# Substitutions in a minibinder against ferrous iron transport protein A

The target is ferrous iron transport protein A from Acidimicrobiales.

Target sequence: MPLSDVAVGTTAVVRAVTPTDNRLEVRLEHVGFIPGTTVTVERRAPLGDPTVYVLRGYRLGLRRESARLIEVEVVETATSGPKGAHR

Starting binder: PEEYVFIIILIPLGGVSEEQSERIFDSIMALKMKRFPDKEFIFIMLPGGHEIVIDAEIKESEIEEVVELIKEALRENGFDLANARIEVRRVQ

Predicted structure:
């Protein structure tokens, strides 16, 4: 599914980035959106876009149109357990 | 005819609180969406909130306008512009 459709608080794994004619997929891959990378949807910016993601220990802001290019597989749903269910 | 360039913008935020760094990050993103809605920026907040990095594809003539946008976001959130060290690097 597109990363842009993943709910806040959900964790997903990157499967691919859709090629474009302006090489946006290359830039996304360079910042860490490569197959097997874990990404968590942290929050939306106050105006509803862009969305803030957590990946490889840092935060990324991507607008919806960029996040649509990132294909992911959900591995953890939003707030699927209490916050104390770590480890 | 104006060519697009790829740039990396480095914005050190030494000495700010986590709350202030988040406000700056959000303000930069909001101003970008308002002024350059069709440009593809990737915004990066480094761990601890001590630096913001922006990956951008824009027209070379627009770089100064983006720098001014960043300064506006800093000013709006109480960052002393005399301490601002915005660095622009062209990516080859």
């Amino acid at each position: 599914m597109p990363l842009s459709d993943v709910a806040v608080g959900t964790t997903a794994v990157v499967r691919a980035v859709t090629p474009t004619d302006n090489r946006l997929e290359v830039r996304l891959e360079h910042v860490g959106f490569i197959p097997g990378t874990t990404v968590t949807v942290e929050r939306r910016a106050p105006l509803g876009d862009p969305t803030v993601y957590v990946l490889r220990g840092y935060r990324l802001g991507l607008r919806r149109e960029s996040a649509r290019l990132i294909e992911v597989e959900v591995v953890e749903t939003a707030t699927s357990g209490p916050k104390g269910a770590h480890r | 005819p104006e060519e697009y360039v790829f740039i990396i913008i480095l914005i050190p935020l030494g000495g700010v609180s986590e709350e202030q760094s988040e406000r700056i990050f959000d303000s930069i993103m909001a101003l970008k969406m308002k002024r350059f809605p069709d440009k593809e920026f990737i915004f990066i907040m480094l761990p601890g909130g001590h630096e913001i990095v922006i990956d951008a594809e824009i027209k070379e003539s627009e770089i100064e306008e983006v720098v001014e946008l960043i300064k506006e976001a800093l000013r709006e959130n109480g960052f002393d512009l005399a301490n601002a060290r915005i660095e622009v690097r062209r990516v080859q």

Every structure and binding outcome here is a computational prediction, not a measurement.

## Candidate 1: E40R

E40R, in a binder loop, is expected to reduce affinity sharply. Glu40 touches the target's Leu24, hydrogen-bonds to Arg27 and Ser66, and forms a salt bridge with Arg63. Arginine trades all of this for a salt bridge with target Glu65. A positive charge probably fits poorly between two target arginines, and the starting design remains the current lead.

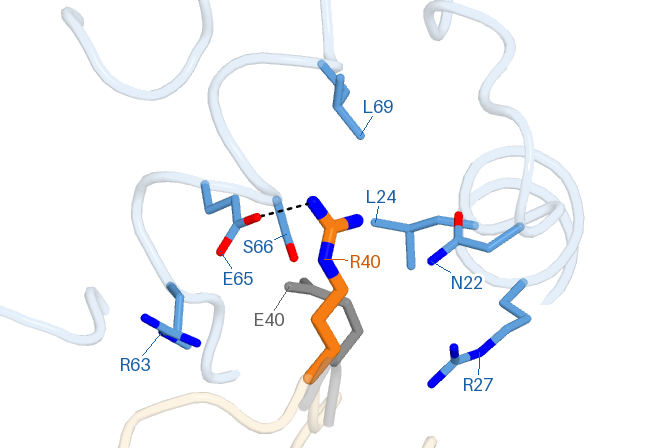
E40R near target Leu24, Arg27, Arg63, Glu65 and Ser66, with the old side chain gray, the new one orange and target residues blue. Dashes in these pictures mark polar contacts in a single prediction; the description keeps to bonds found in a majority of the models.

## Candidate 2: Y4E

With Y4E, predicted affinity is higher, and this becomes the current lead. Neither residue at this loop position keeps a steady target contact, so the effect may be indirect. Binder Val5 replaces Phe6 against target Arg27, while binder Glu22 gains a salt bridge with target Arg43 but also approaches the like-charged Glu42.

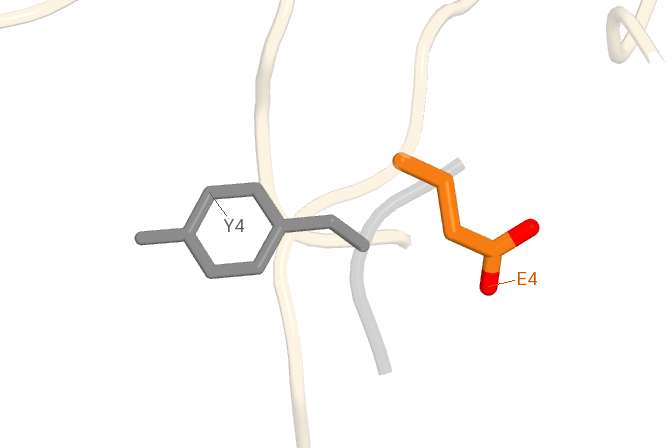
Y4E, with no target residue close enough to draw.

## Candidate 3: A82S

A82S leaves predicted affinity about the same and is not kept. Both alanine and serine at this loop position lack steady contact with the target.

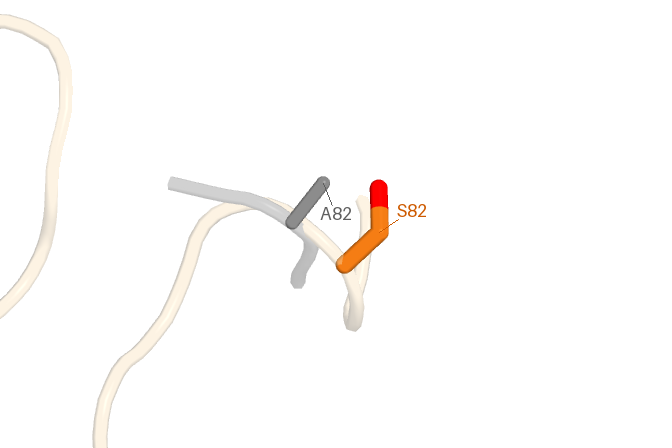
A82S, with no target residue in drawing range.

## Candidate 4: V5E, M29G, P37S, F43L

Together, V5E, M29G, P37S and F43L make a much poorer predicted binder. Glu5 loses valine's contact with target Arg27, and Gly29, in the first helix, loses methionine's packing against target Pro50 and Val52. Leu43 keeps the backbone hydrogen bond to target Gly61 but no longer packs against it. Loop position 37 only grazes target Arg63 either way. Lost packing is a plausible cause, though no single substitution can be blamed.

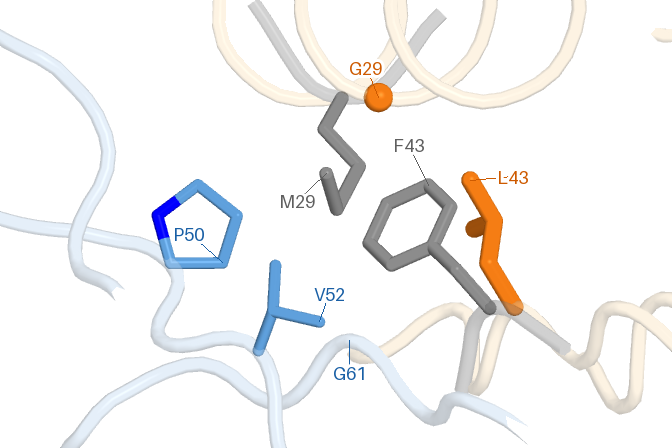
F43L and M29G with target Pro50, Val52 and Gly61.

## Candidate 5: F41P

Predicted affinity is far lower with F41P. Phe41 only brushes target Gly61, and proline does little more, brushing Arg63 too. Elsewhere, binder Glu18 loses a salt bridge with target Arg59. Position 41 directly precedes the binder's second strand, which pairs with the target, so proline's rigid ring and missing amide hydrogen may disturb that backbone.

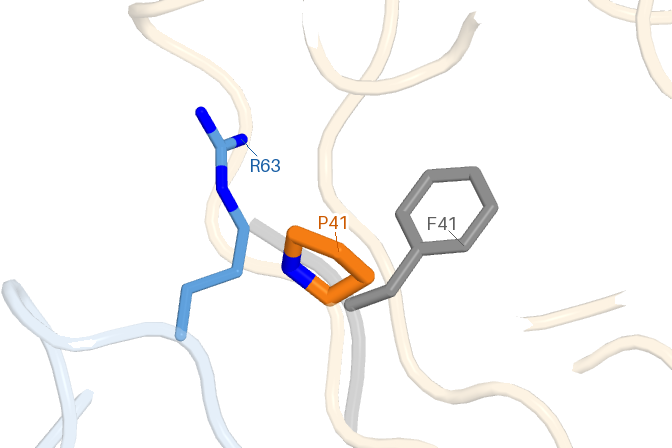
F41P beside target Arg63.

## Candidate 6: I42M

I42M, in the second strand, is expected to reduce affinity. Methionine touches the same target residues as isoleucine: Arg27, Leu28, Val31 and Leu62. Those contacts do not explain the loss, but branched isoleucine may fit this largely hydrophobic patch more snugly and support the strand better.

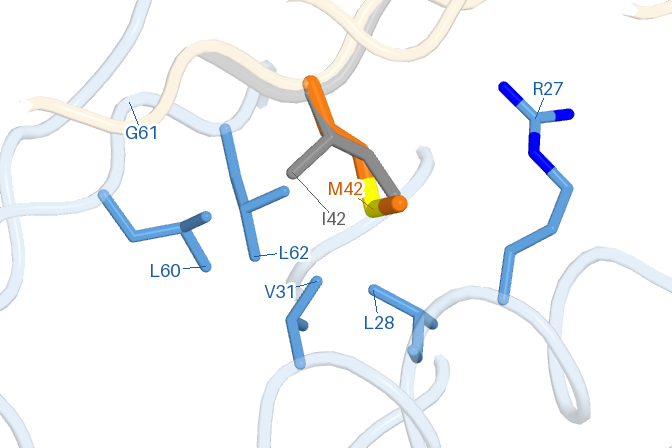
I42M among target Arg27, Leu28, Val31 and Leu62.

## Candidate 7: L46S

L46S gives a better predicted binder and becomes the current lead, with Y4E retained. Leu46, in the loop after the second strand, hardly reaches target Tyr58, whereas serine rests against it. Binder Pro47 also gains contact with target Gly57, and binder Glu22 moves its salt bridge from target Arg43 to Arg59. The smaller side chain may let the loop settle closer.

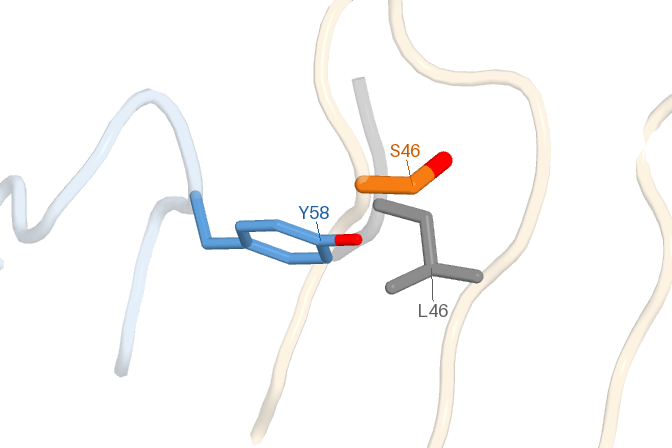
L46S beside target Tyr58.

## Candidate 8: F25G, I42Y, F43W, P47T

The combination of F25G, I42Y, F43W and P47T is expected to reduce affinity greatly. In the current lead, Phe25 lies against target Val52 and Arg59, Ile42 covers the hydrophobic patch, Phe43 pairs with target Gly61, and Pro47 meets target Gly57 and Tyr58. The candidate has no reliably predicted binding arrangement, so its contacts cannot be interpreted.

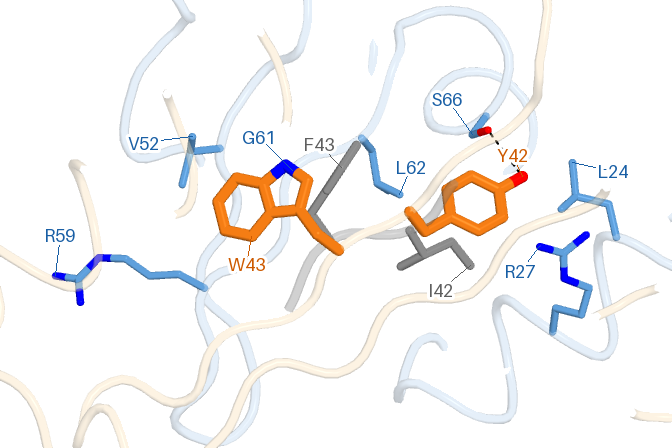
I42Y and F43W with target residues including Arg27, Gly61 and Leu62.

## Candidate 9: M33I

M33I lowers predicted affinity. From the first helix, Met33 reaches both Pro50 and Arg63 on the target, while isoleucine keeps only Pro50. The shorter side chain apparently fails to span both in this setting.

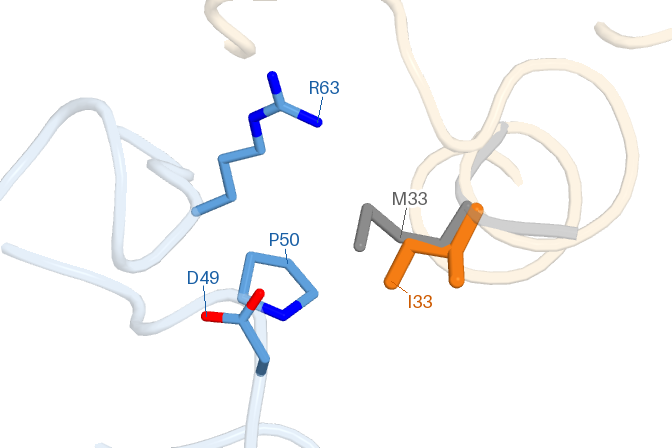
M33I near target Asp49, Pro50 and Arg63.

## Candidate 10: F41P

F41P, now on the lead carrying L46S, again makes a far poorer predicted binder. Both residues only skim target Arg27 and Gly61, but binder Glu57 loses its salt bridge with Arg27. The repeated result suggests that position 41 has a structural role despite its faint contacts.

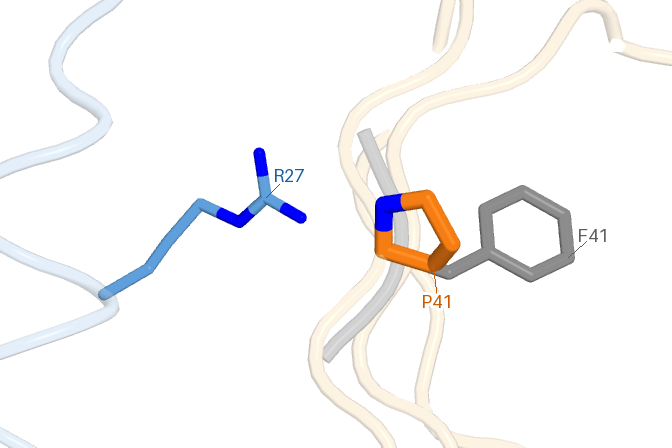
F41P beside target Arg27.

## Candidate 11: E22R, K32F, M33I, E40L

Combining E22R, K32F, M33I and E40L is expected to enhance affinity, and all four join the current lead.

In the first helix, Arg22 gives up glutamate's salt bridge with target Arg59 and only grazes Arg43. Phe32 makes no steady contact but removes a positive charge near target Arg63. Ile33 reaches both Pro50 and Arg63 on the target, unlike in candidate 9. In the loop, Leu40 loses the salt bridge with target Arg63 and the hydrogen bond to Ser66, yet packs against Leu24, Arg63 and Glu65 and keeps the backbone hydrogen bond to Arg27.

Reduced repulsion and nonpolar packing may both help, but the gain cannot be assigned to one substitution.

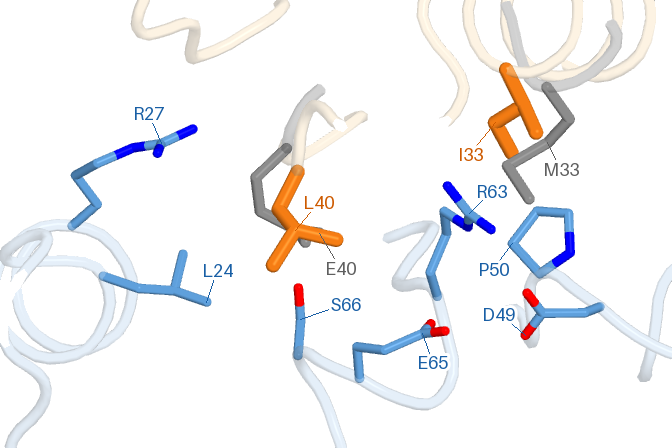
E40L and M33I with target Leu24, Arg27, Pro50, Arg63, Glu65 and Ser66.

## Candidate 12: E60P

Predicted affinity is essentially unchanged by E60P, which is not kept. The position lies in the binder's second helix, and neither residue steadily touches the target.

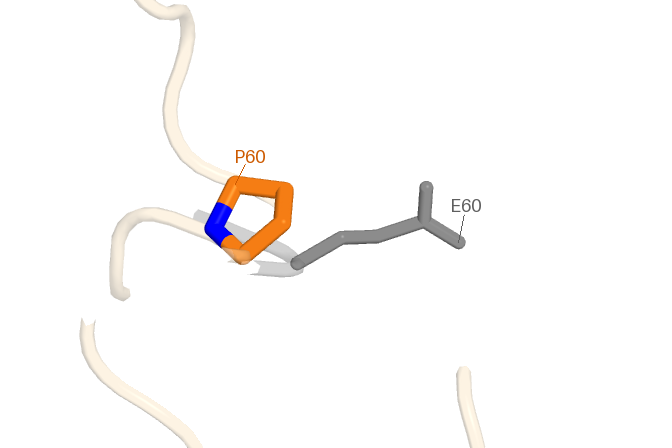
E60P, with no target residue near enough to show.

## Candidate 13: F41W, F43N, P47M, E57T

With F41W, F43N, P47M and E57T, predicted affinity is much lower. Trp41 makes only glancing contacts. Asn43 keeps the backbone hydrogen bond to target Gly61 without the packing, and Met47 loses target Tyr58. In the third strand, Thr57 replaces a salt bridge to target Arg27 with a hydrogen bond. Binder Leu40 also loses its bond to Arg27, and binder Ile42 loses target Val31. These losses probably add up, though their shares are unknown.

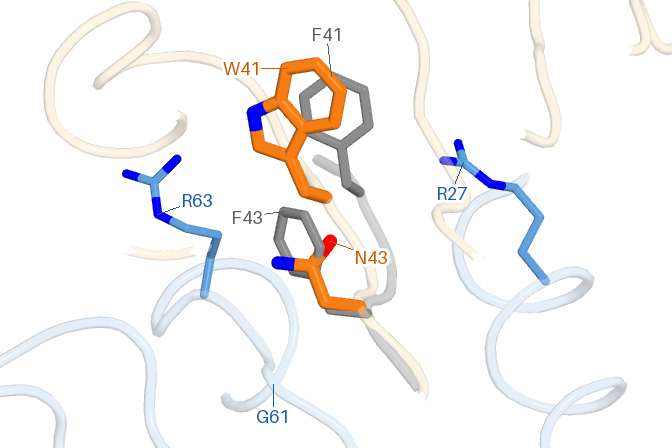
F43N and F41W near target Arg27, Gly61 and Arg63.

## Candidate 14: I44S

I44S is a poorer predicted binder. Ile44, in the second strand, sits against target Val31 and Leu60, while serine only skims Arg59 and Leu60. A small polar side chain probably leaves this hydrophobic surface undercovered.

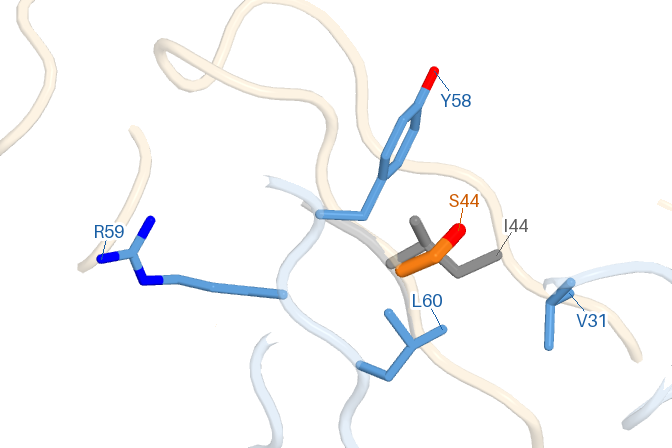
I44S near target Val31, Arg59 and Leu60.

## Candidate 15: L40M

L40M has little effect on predicted affinity, so leucine stays. Methionine preserves the packing against target Leu24, Arg63 and Glu65 and the backbone hydrogen bond to Arg27. This loop site seems to accept either nonpolar shape.

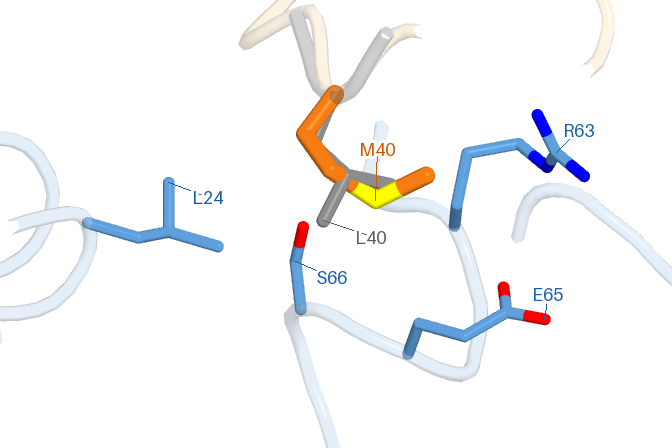
L40M with target Leu24, Arg63, Glu65 and Ser66.

## Candidate 16: I42V

Predicted affinity is lower with I42V. Valine, one carbon smaller, keeps target Val31 and Leu62 but loses Arg27 and Leu28. Taken with I42M, this suggests that the site needs both isoleucine's reach and its branched shape.

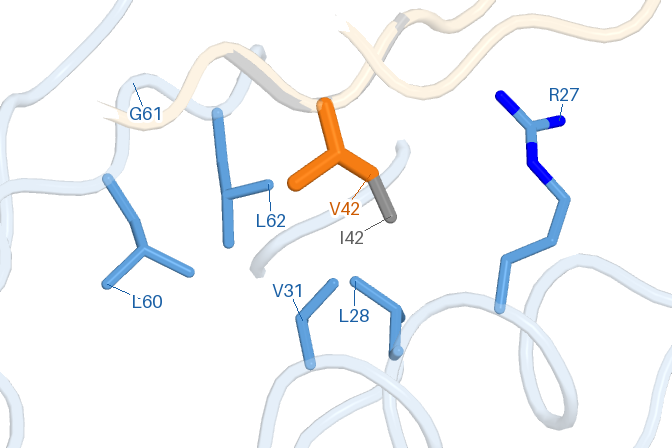
I42V among target Arg27, Leu28, Val31 and Leu62.

## Candidate 17: I44W

I44W is expected to reduce affinity substantially. Tryptophan still touches target Val31 and Leu60, but binder Glu57 loses its salt bridge with target Arg27. The bulky ring may shift the interface. Since serine also does worse, the site appears to prefer a medium-sized hydrophobic residue.

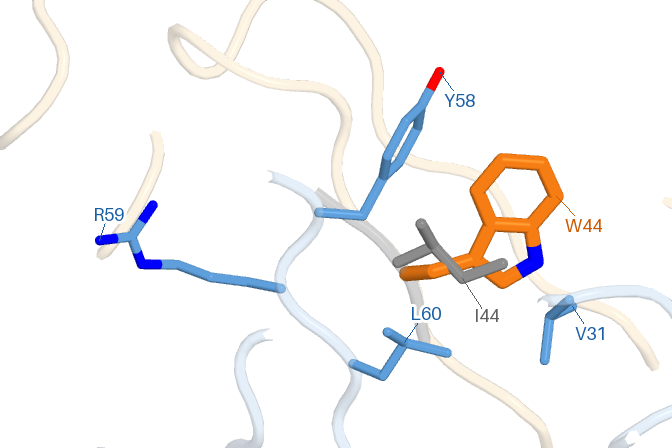
I44W near target Val31, Tyr58, Arg59 and Leu60.

## The final design and what the target wants

The best design is candidate 11, which carries Y4E, E22R, K32F, M33I, E40L and L46S. Its interface is confidently modelled, and its predicted affinity is much higher than the starting design's.

Final sequence: PEEEVFIIILIPLGGVSEEQSRRIFDSIMALFIKRFPDKLFIFIMSPGGHEIVIDAEIKESEIEEVVELIKEALRENGFDLANARIEVRRVQ

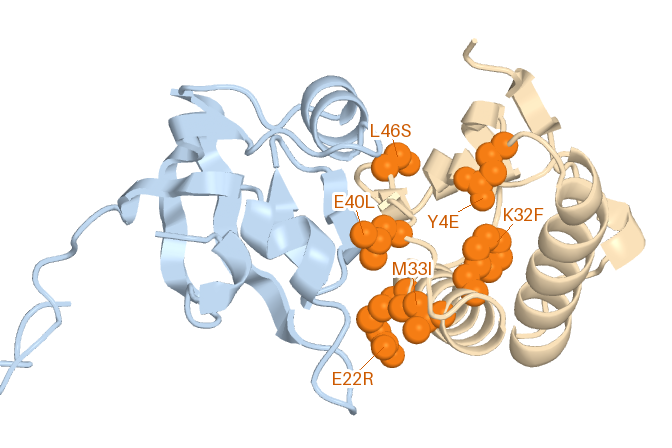
The final complex, with the target pale blue, the binder pale orange and the substituted side chains as orange spheres.

The predictions favor a binder strand that pairs with the target's, through backbone hydrogen bonds from binder Phe43 to target Gly61 and from binder Met45 to target Arg59. Isoleucine is preferred at binder position 42, against target Arg27, Leu28, Val31 and Leu62, and at 44, against target Val31 and Leu60. Just beyond, serine at 46 does better than leucine beside target Tyr58.

Around this core, leucine or methionine suits binder position 40, and nonpolar side chains at 29 and 33 cover target Pro50. Acidic residues complement the target's arginines: binder Asp55 and Glu57 pair with Arg27, and binder Asp26 with Arg43, although none is tested alone.

The predictions argue against arginine at binder position 40, proline at 41, methionine or valine at 42, and a small polar or very bulky residue at 44.